Binding this site on a Dioscorea invertase inhibitor meant gripping a helical surface crowded with aspartates and glutamates. Burying such groups costs them their water, so a binder had to balance charge pairing and hydrogen bonding against packing on the uncharged residues between them. All structures and outcomes here were computed, and none was measured in an assay.

Target sequence: MNPFLIIFSITFLLFSNIHYCSSETSSEKLDIVSDTCKRCADGDPNVSFNLCNNSLSSVPKSHKSDLRGLALISLKLSIKNATHVKSQVKKLLKATPANDTYMRSCLESCEELYSDAISALRDSVKAIKAKRFDDAITYLSSVVDDPQTCEDGFSEGGIVSPLEKEDDNFFGLSAISLSISSMLAKKILF

Starting binder, a 66-residue miniprotein facing the site with two helices: MKEIKFSDKSWKRYQKVRRNLESLREFIKKSKKKGSKKNAEKAFKRFQKISNIIERRAKLREEKEK

In silico complex, binder last:
Amino acid sequence: MNPFLIIFSITFLLFSNIHYCSSETSSEKLDIVSDTCKRCADGDPNVSFNLCNNSLSSVPKSHKSDLRGLALISLKLSIKNATHVKSQVKKLLKATPANDTYMRSCLESCEELYSDAISALRDSVKAIKAKRFDDAITYLSSVVDDPQTCEDGFSEGGIVSPLEKEDDNFFGLSAISLSISSMLAKKILF
Amino acid sequence: MKEIKFSDKSWKRYQKVRRNLESLREFIKKSKKKGSKKNAEKAFKRFQKISNIIERRAKLREEKEK
């Protein structure tokens, strides 16, 4: 039994809403971005439909892409975001006193996590281009855990995280990349 | 047996990372394809770095409590 499948199943149940509030986008419009984002959000509680739809649509060619193209676009967005967060971590390190050893240790760990995330995302781009979708999923599984690993350091030390918004946003984007890559892997089987 | 004391959150994340490391080690050991082995070794190194971060943080937290 694959523990990754068990974890996804458990988290899916926590976000069901009986209350339907959003107006449906026209079901008569054929839009690969909206359709992909709906399928990702329905199948993965870690994916926000609005974040998926808005972020992919910010790249106009996304609407003319296939599923593999959307995976690549989402990976490039994730790389851009991780690069921004890493830059923020470096600024915070420069501003943190040398004797604040616990805060500095947390920030150094976060920088290491985001550096490795960028490398893994770049390898995921190569894997998706080569249609090695299982490799991409493996790399991305380490990436999506990085923002919470960064946050856990601050919360366990009883200190306020200076990166909460950055970590939350990167988690959202990387979860989209993982979800689309997982859809690609399933289309190969069966 | 390890001397490292983990919080409940860190323990759960550590266990997930260690399971991924074990799975990748087994795949690398059995793999005959050079490309697949190289790709799995990259992933292994990334999970090992995460494992090291969690261990290092747990040790630092333990020292702070003293």
């Amino acid at each position: 039994m694959n523990p990754f499948l068990i974890i996804f199943s458990i988290t899916f149940l926590l976000f069901s809403n009986i209350h339907y509030c959003s107006s449906e986008t026209s079901s008569e419009k054929l839009d690969i971005v909206s359709d992909t984002c709906k399928r990702c959000a329905d199948g993965d509680p870690n994916v926000s439909f609005n974040l998926c739809n808005n972020s992919l649509s910010s790249v106009p060619k996304s609407h003319k892409s296939d599923l593999r193209g959307l995976a690549l676009i989402s990976l490039k967005l994730s790389i851009k975001n991780a690069t921004h967060v890493k830059s923020q971590v470096k600024k915070l390190l420069k501003a943190t006193p040398a004797n604040d050893t616990y805060m500095r240790s947390c920030l150094e760990s976060c920088e290491e996590l985001y550096s490795d995330a960028i490398s893994a995302l770049r390898d995921s781009v190569k894997a998706i281009k080569a249609k090695r979708f299982d490799d991409a999923i493996t790399y991305l599984s380490s990436v999506v855990d990085d923002p919470q690993t960064c946050e856990d350091g601050f919360s366990e030390g009883g200190i306020v995280s200076p990166l909460e918004k950055e970590d939350d946003n990167f988690f959202g984007l990387s979860a989209i990349s993982l979800s689309i890559s997982s859809m690609l892997a399933k289309k190969i089987l069966f | 047996m390890k001397e490292i004391k983990f919080s409940d959150k860190s323990w759960k994340r550590y266990q997930k990372v260690r399971r991924n490391l074990e799975s990748l080690r087994e795949f690398i050991k059995k793999s005959k394809k050079k490309g697949s082995k190289k790709n799995a070794e990259k992933a292994f190194k990334r999970f090992q770095k995460i494992s090291n971060i969690i261990e290092r943080r747990a040790k630092l937290r333990e020292e702070k409590e003293k």

## Trial 1: K16E

There was reason to expect that K16E weakened binding. Lys16, in the binder's first helix, had formed a salt bridge with target Asp145. Glutamate held no steady contact, plausibly because an acid could not pair with another acid.

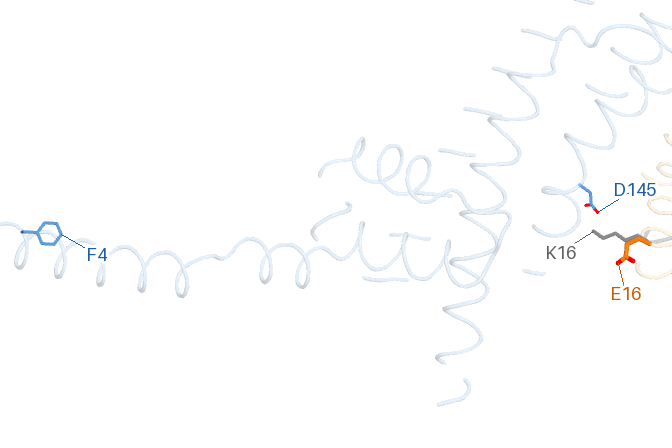
K16E near target Asp145, with the old side chain gray, the new one orange and target residues blue. In every panel, a dashed line is a polar contact in that particular model; a bond that most other predictions lack is treated as absent in the text.

## Trial 2: K42M

With K42M, predicted affinity decreased relative to the starting design. Lys42, in the binder's second helix, had paired with target Asp123. Methionine only grazed Asp123 and Tyr139, apparently giving up a salt bridge for little packing.

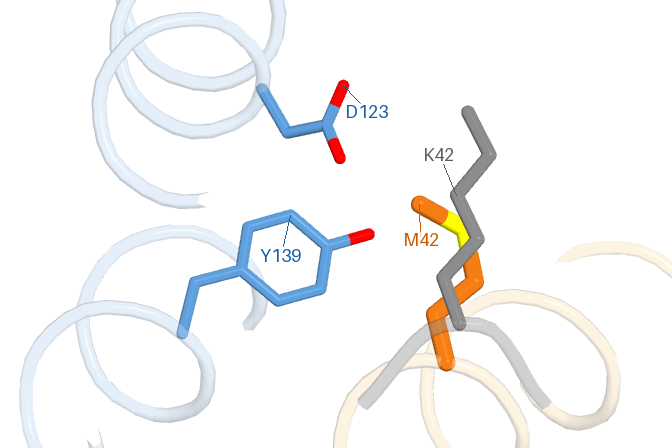
K42M with target Asp123 and Tyr139.

## Trial 3: S7G

S7G was predicted to favor binding and was carried forward. Ser7, in the loop before the binder's first helix, had packed against and hydrogen-bonded to target Glu156, which glycine hardly reached. Binder Arg46 gained packing on target Asp116, but the contacts offered no clear explanation.

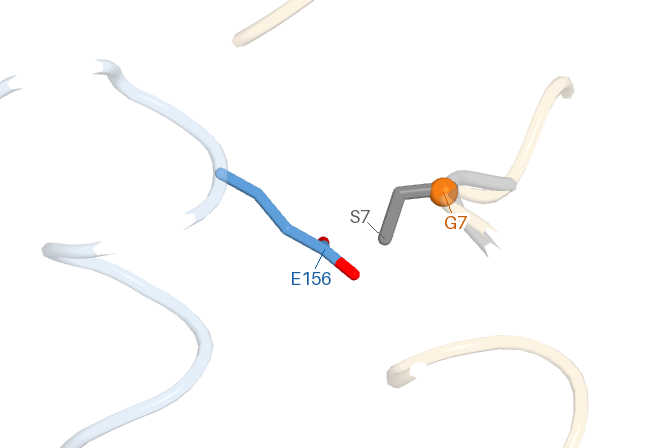
S7G beside target Glu156, with the old binder laid onto the new pose.

## Trial 4: K9M

K9M was expected to bind more weakly than the best design so far. Lys9, in the binder's first helix, had only brushed target Asp152, Ser155 and Glu156, and methionine was similarly detached. Losing a positive charge near these acids may have mattered even without close contact.

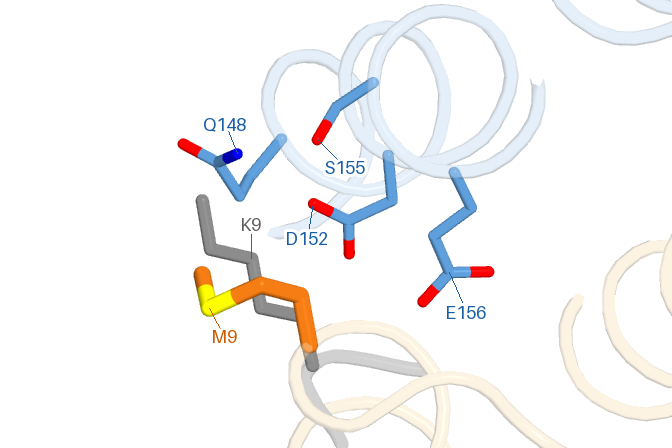
K9M near target Asp152, Ser155 and Glu156.

## Trial 5: R46K

Modelled affinity fell sharply with R46K. Arg46, in the binder's second helix, had packed on target Asp116 and Ala120, hydrogen-bonded to Ser119 and paired with Asp123. Lysine instead paired with Asp116 and Asp146 and touched Ser142, while binder Lys16, Ala43 and Ile50 lost packing. Positive charge alone evidently did not suffice, and side-chain shape probably mattered.

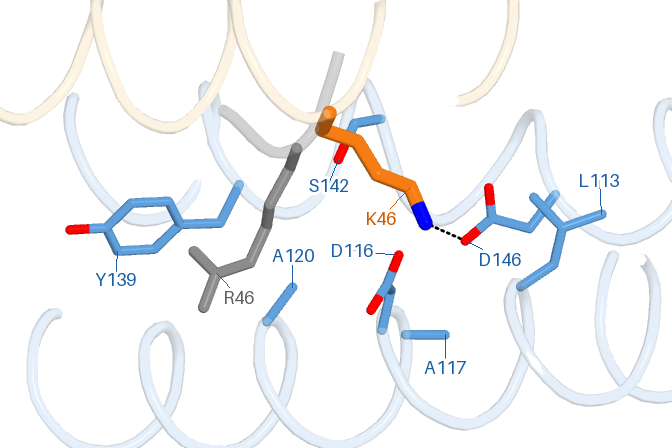
R46K among target Asp116, Ala120, Ser142 and Asp146.

## Trial 6: R13L

R13L favored binding in the model and was kept. Arg13, in the binder's first helix, had formed salt bridges with target Asp145 and Asp152 while lying against Gln148 and Thr149. Leucine gave up the bridges and packed on Asp145, Gln148 and Thr149. Binder Ile50 also reached Thr149, and binder Arg57 paired with target Glu156. The carbon-rich parts of this polar patch seemed to suit a compact hydrophobic partner.

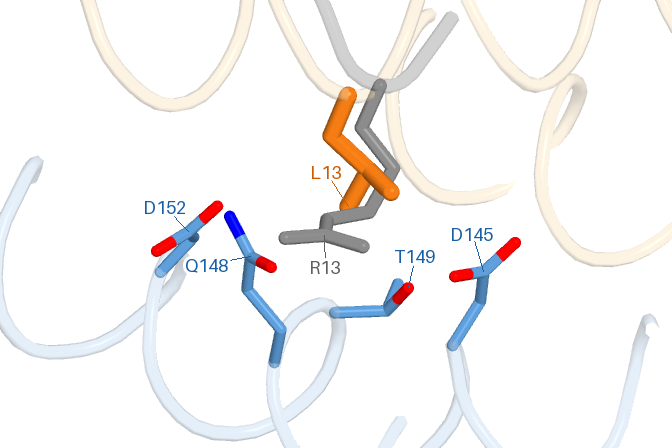
R13L with target Asp145, Gln148, Thr149 and Asp152.

## Trial 7: K16Y

There was reason to expect much weaker binding from K16Y. Binder Lys16 had both packed against and paired with target Asp145. With tyrosine, the binder could not be placed reliably, so the new contacts were unknown. As with glutamate, losing the salt bridge was a plausible cause.

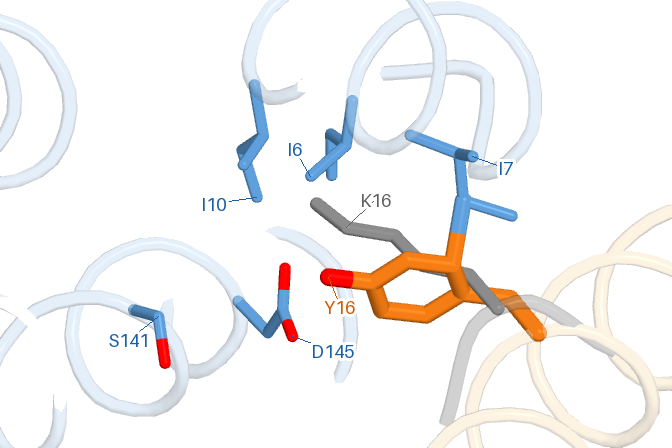
K16Y with target Ser141 and Asp145.

## Trial 8: K64L

With K64L, predicted affinity increased, giving a new best design so far. Lys64, at the end of the binder's second helix, had by now no steady partner. Leucine packed on target Tyr102, as did binder Leu60 and Arg61, suggesting that a small cluster around the aromatic ring secured this end.

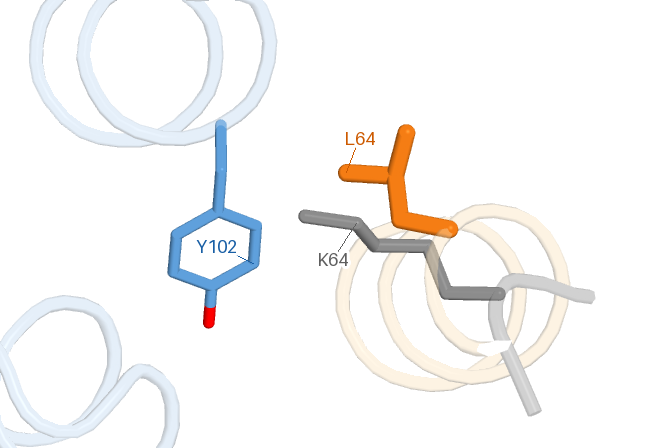
K64L beside target Tyr102.

## Trial 9: K16A+L64F

K16A+L64F was predicted to disfavor binding strongly. The mutations replaced the binder's lysine at target Asp145 and its leucine at Tyr102, and no trustworthy pose emerged. The result fitted the earlier losses at position 16, but phenylalanine's share could not be separated.

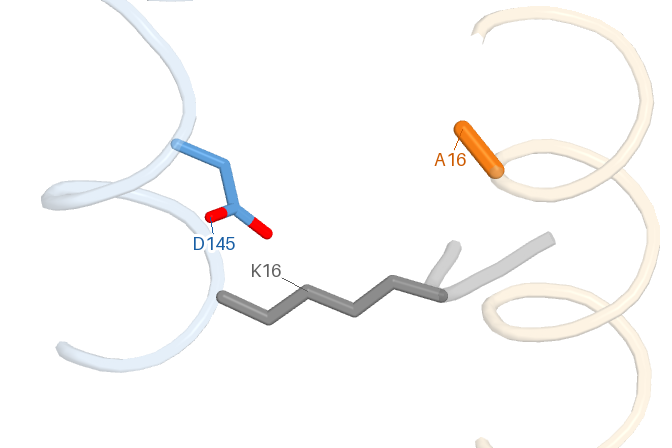
K16A near target Asp145, with the variant laid onto the earlier design's pose.

## Trial 10: R46H+R57Q

R46H+R57Q was expected to strengthen binding, and both mutations were retained. Binder His46 left arginine's partners, target Ser119, Ala120 and Asp123, to pack on Asp116 and Val143 and hydrogen-bond to Ser142 and Asp146. Lysine had occupied a similar spot, so histidine's flat ring may have fitted it better.

Further along the second helix, binder Arg57 had contacted target Tyr102, Thr149, Asp152, Gly153 and Glu156. Glutamine instead hydrogen-bonded to Tyr102, Ser105 and Ser109, whose hydroxyls can suit a neutral amide. Neither mutation was tested alone, so neither could take the credit.

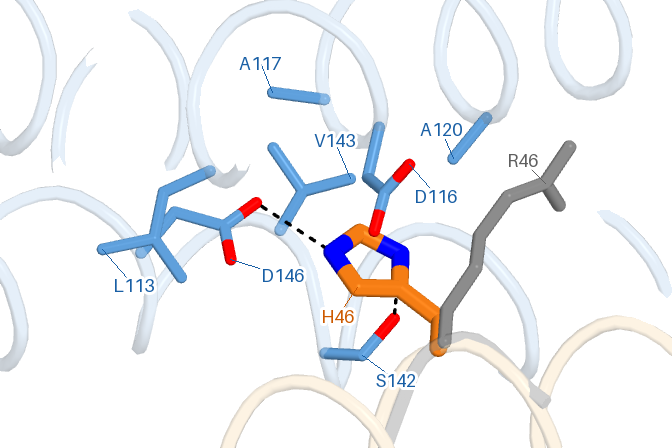
R46H among target Asp116, Ser142, Val143 and Asp146.

## Trial 11: A43S

With A43S, computed affinity roughly matched the best design so far, which stayed unchanged. Ala43, in the binder's second helix, had rested on target Thr138. Serine kept that contact and added a hydrogen bond to the threonine's backbone, perhaps only repaying the cost of taking its hydroxyl from water.

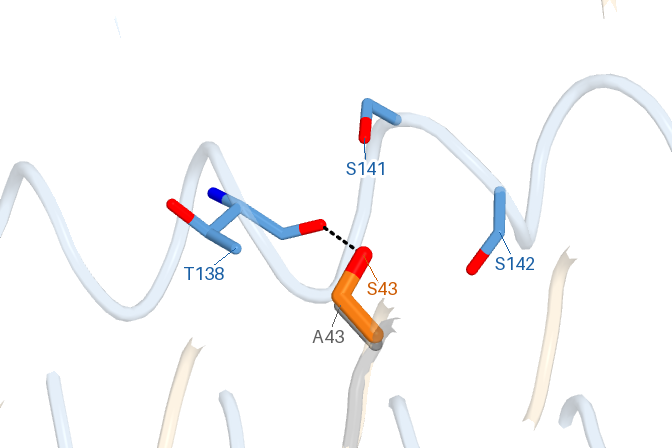
A43S with target Thr138, Ser141 and Ser142.

## Trial 12: H46Q+K49E+R56Y+L64E

H46Q+K49E+R56Y+L64E strongly disfavored binding in the model. Besides replacing binder His46, it removed Lys49's salt bridge to target Asp116, Arg56's bonds to target Ser109 and Glu112, and the leucine against target Tyr102. The variant had no dependable pose. Adding negative charge opposite an acidic surface was a likely problem, though no single mutation could be blamed.

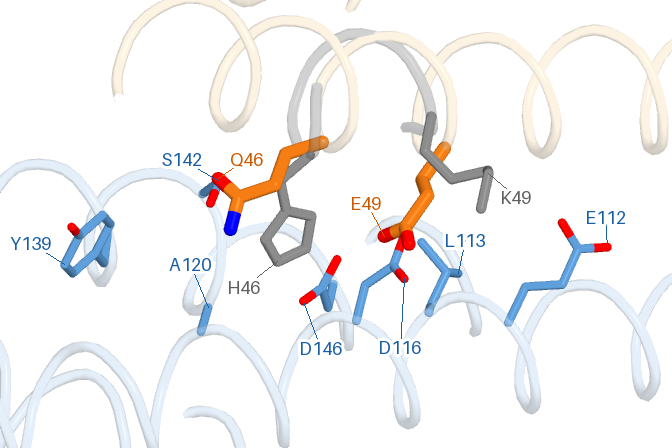
H46Q+K49E near target Glu112, Asp116 and Asp146, with the variant laid onto the earlier design's pose.

## Trial 13: N39Y

There was reason to expect that N39Y greatly weakened binding. Asn39, early in the binder's second helix, had packed against and hydrogen-bonded to target Asp135 and Tyr139. Tyrosine left the binder's placement uncertain. Its rigid ring may have been unable to reproduce those polar contacts.

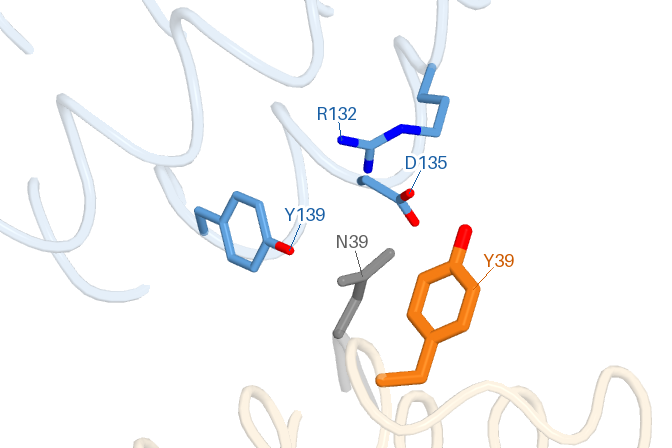
N39Y near target Arg132, Asp135 and Tyr139, with the variant laid onto the earlier design's pose.

## Trial 14: D8P+N20H+N39R+A43G

Predicted affinity increased with D8P+N20H+N39R+A43G, and all were carried forward. Binder Arg39 formed a salt bridge with target Asp135 and a backbone hydrogen bond with Tyr139, although it also lay against the like-charged target Arg132. Flexible arginine could plausibly reach these partners where tyrosine could not.

In the binder's first helix, Pro8 scarcely touched target Glu156, like the aspartate before it, and His20 brushed Ser141 where asparagine had held no steady contact. Gly43 gave up most of alanine's contact with target Thr138. The new salt bridge and the removal of an acid may have helped, but nothing isolated either effect.

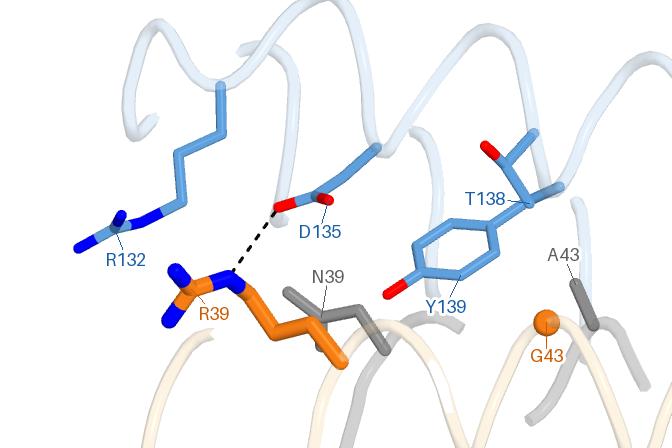
N39R+A43G with target Arg132, Asp135, Thr138 and Tyr139.

## Trial 15: G43I+L60R

G43I+L60R was predicted to disfavor binding heavily. Binder Ile43 packed on target Thr138 and Tyr139, which glycine had only skimmed. Binder Arg60 kept leucine's contact with target Tyr102 and added a hydrogen bond to Ser105. However, binder Lys16, Leu24 and Arg39 lost packing on target Asp145, Thr138 and Arg132, respectively. Isoleucine's bulk may have shifted the helices, but the mutations were not separated.

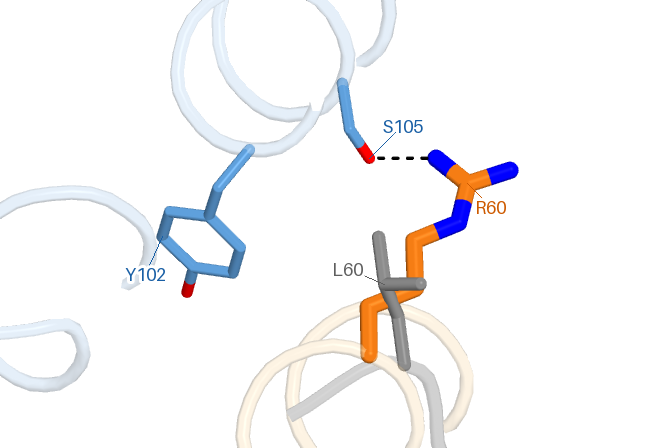
L60R with target Tyr102 and Ser105.

## What the target wanted

The best design overall came from trial 14 and carried S7G+D8P+R13L+N20H+N39R+A43G+R46H+R57Q+K64L. It had a confidently modelled interface and was predicted to bind far better than the start.

Final sequence: MKEIKFGPKSWKLYQKVRRHLESLREFIKKSKKKGSKKRAEKGFKHFQKISNIIERQAKLREELEK

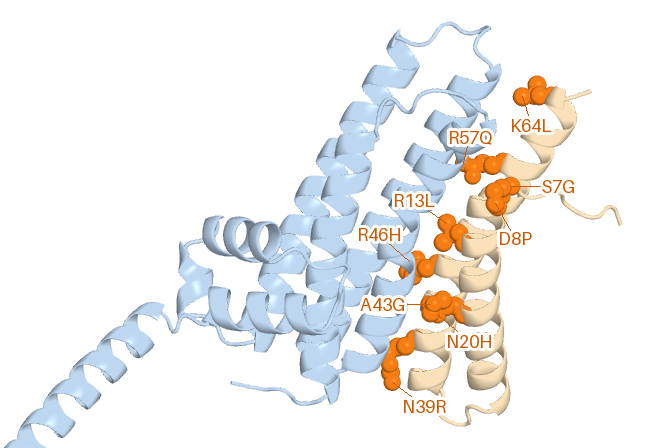
The final complex, with the target pale blue, the binder pale orange and side chains that differ from the start as orange spheres.

The predictions favored binder lysines at 16 and 42, facing target Asp145 and Asp123, and at 9, near Glu156. Binder Lys49 and Arg56 paired with target Glu112, and Arg61 with Glu156, though none was tested alone. Leucine was favored at binder position 13, against target Thr149 and its neighbors, and at 64, beside Leu60 on target Tyr102. Binder Phe47, Ile50, Ile53 and Ile54, never mutated, supplied the central packing.

With less certainty, the predictions favored polar side chains at binder positions 39 and 57, a small residue at 43, and histidine at 46, which finally hydrogen-bonded to target Asp116 and Asp123. They argued against replacing Lys16, putting tyrosine at 39 or lysine at 46, and adding acids opposite the target's own.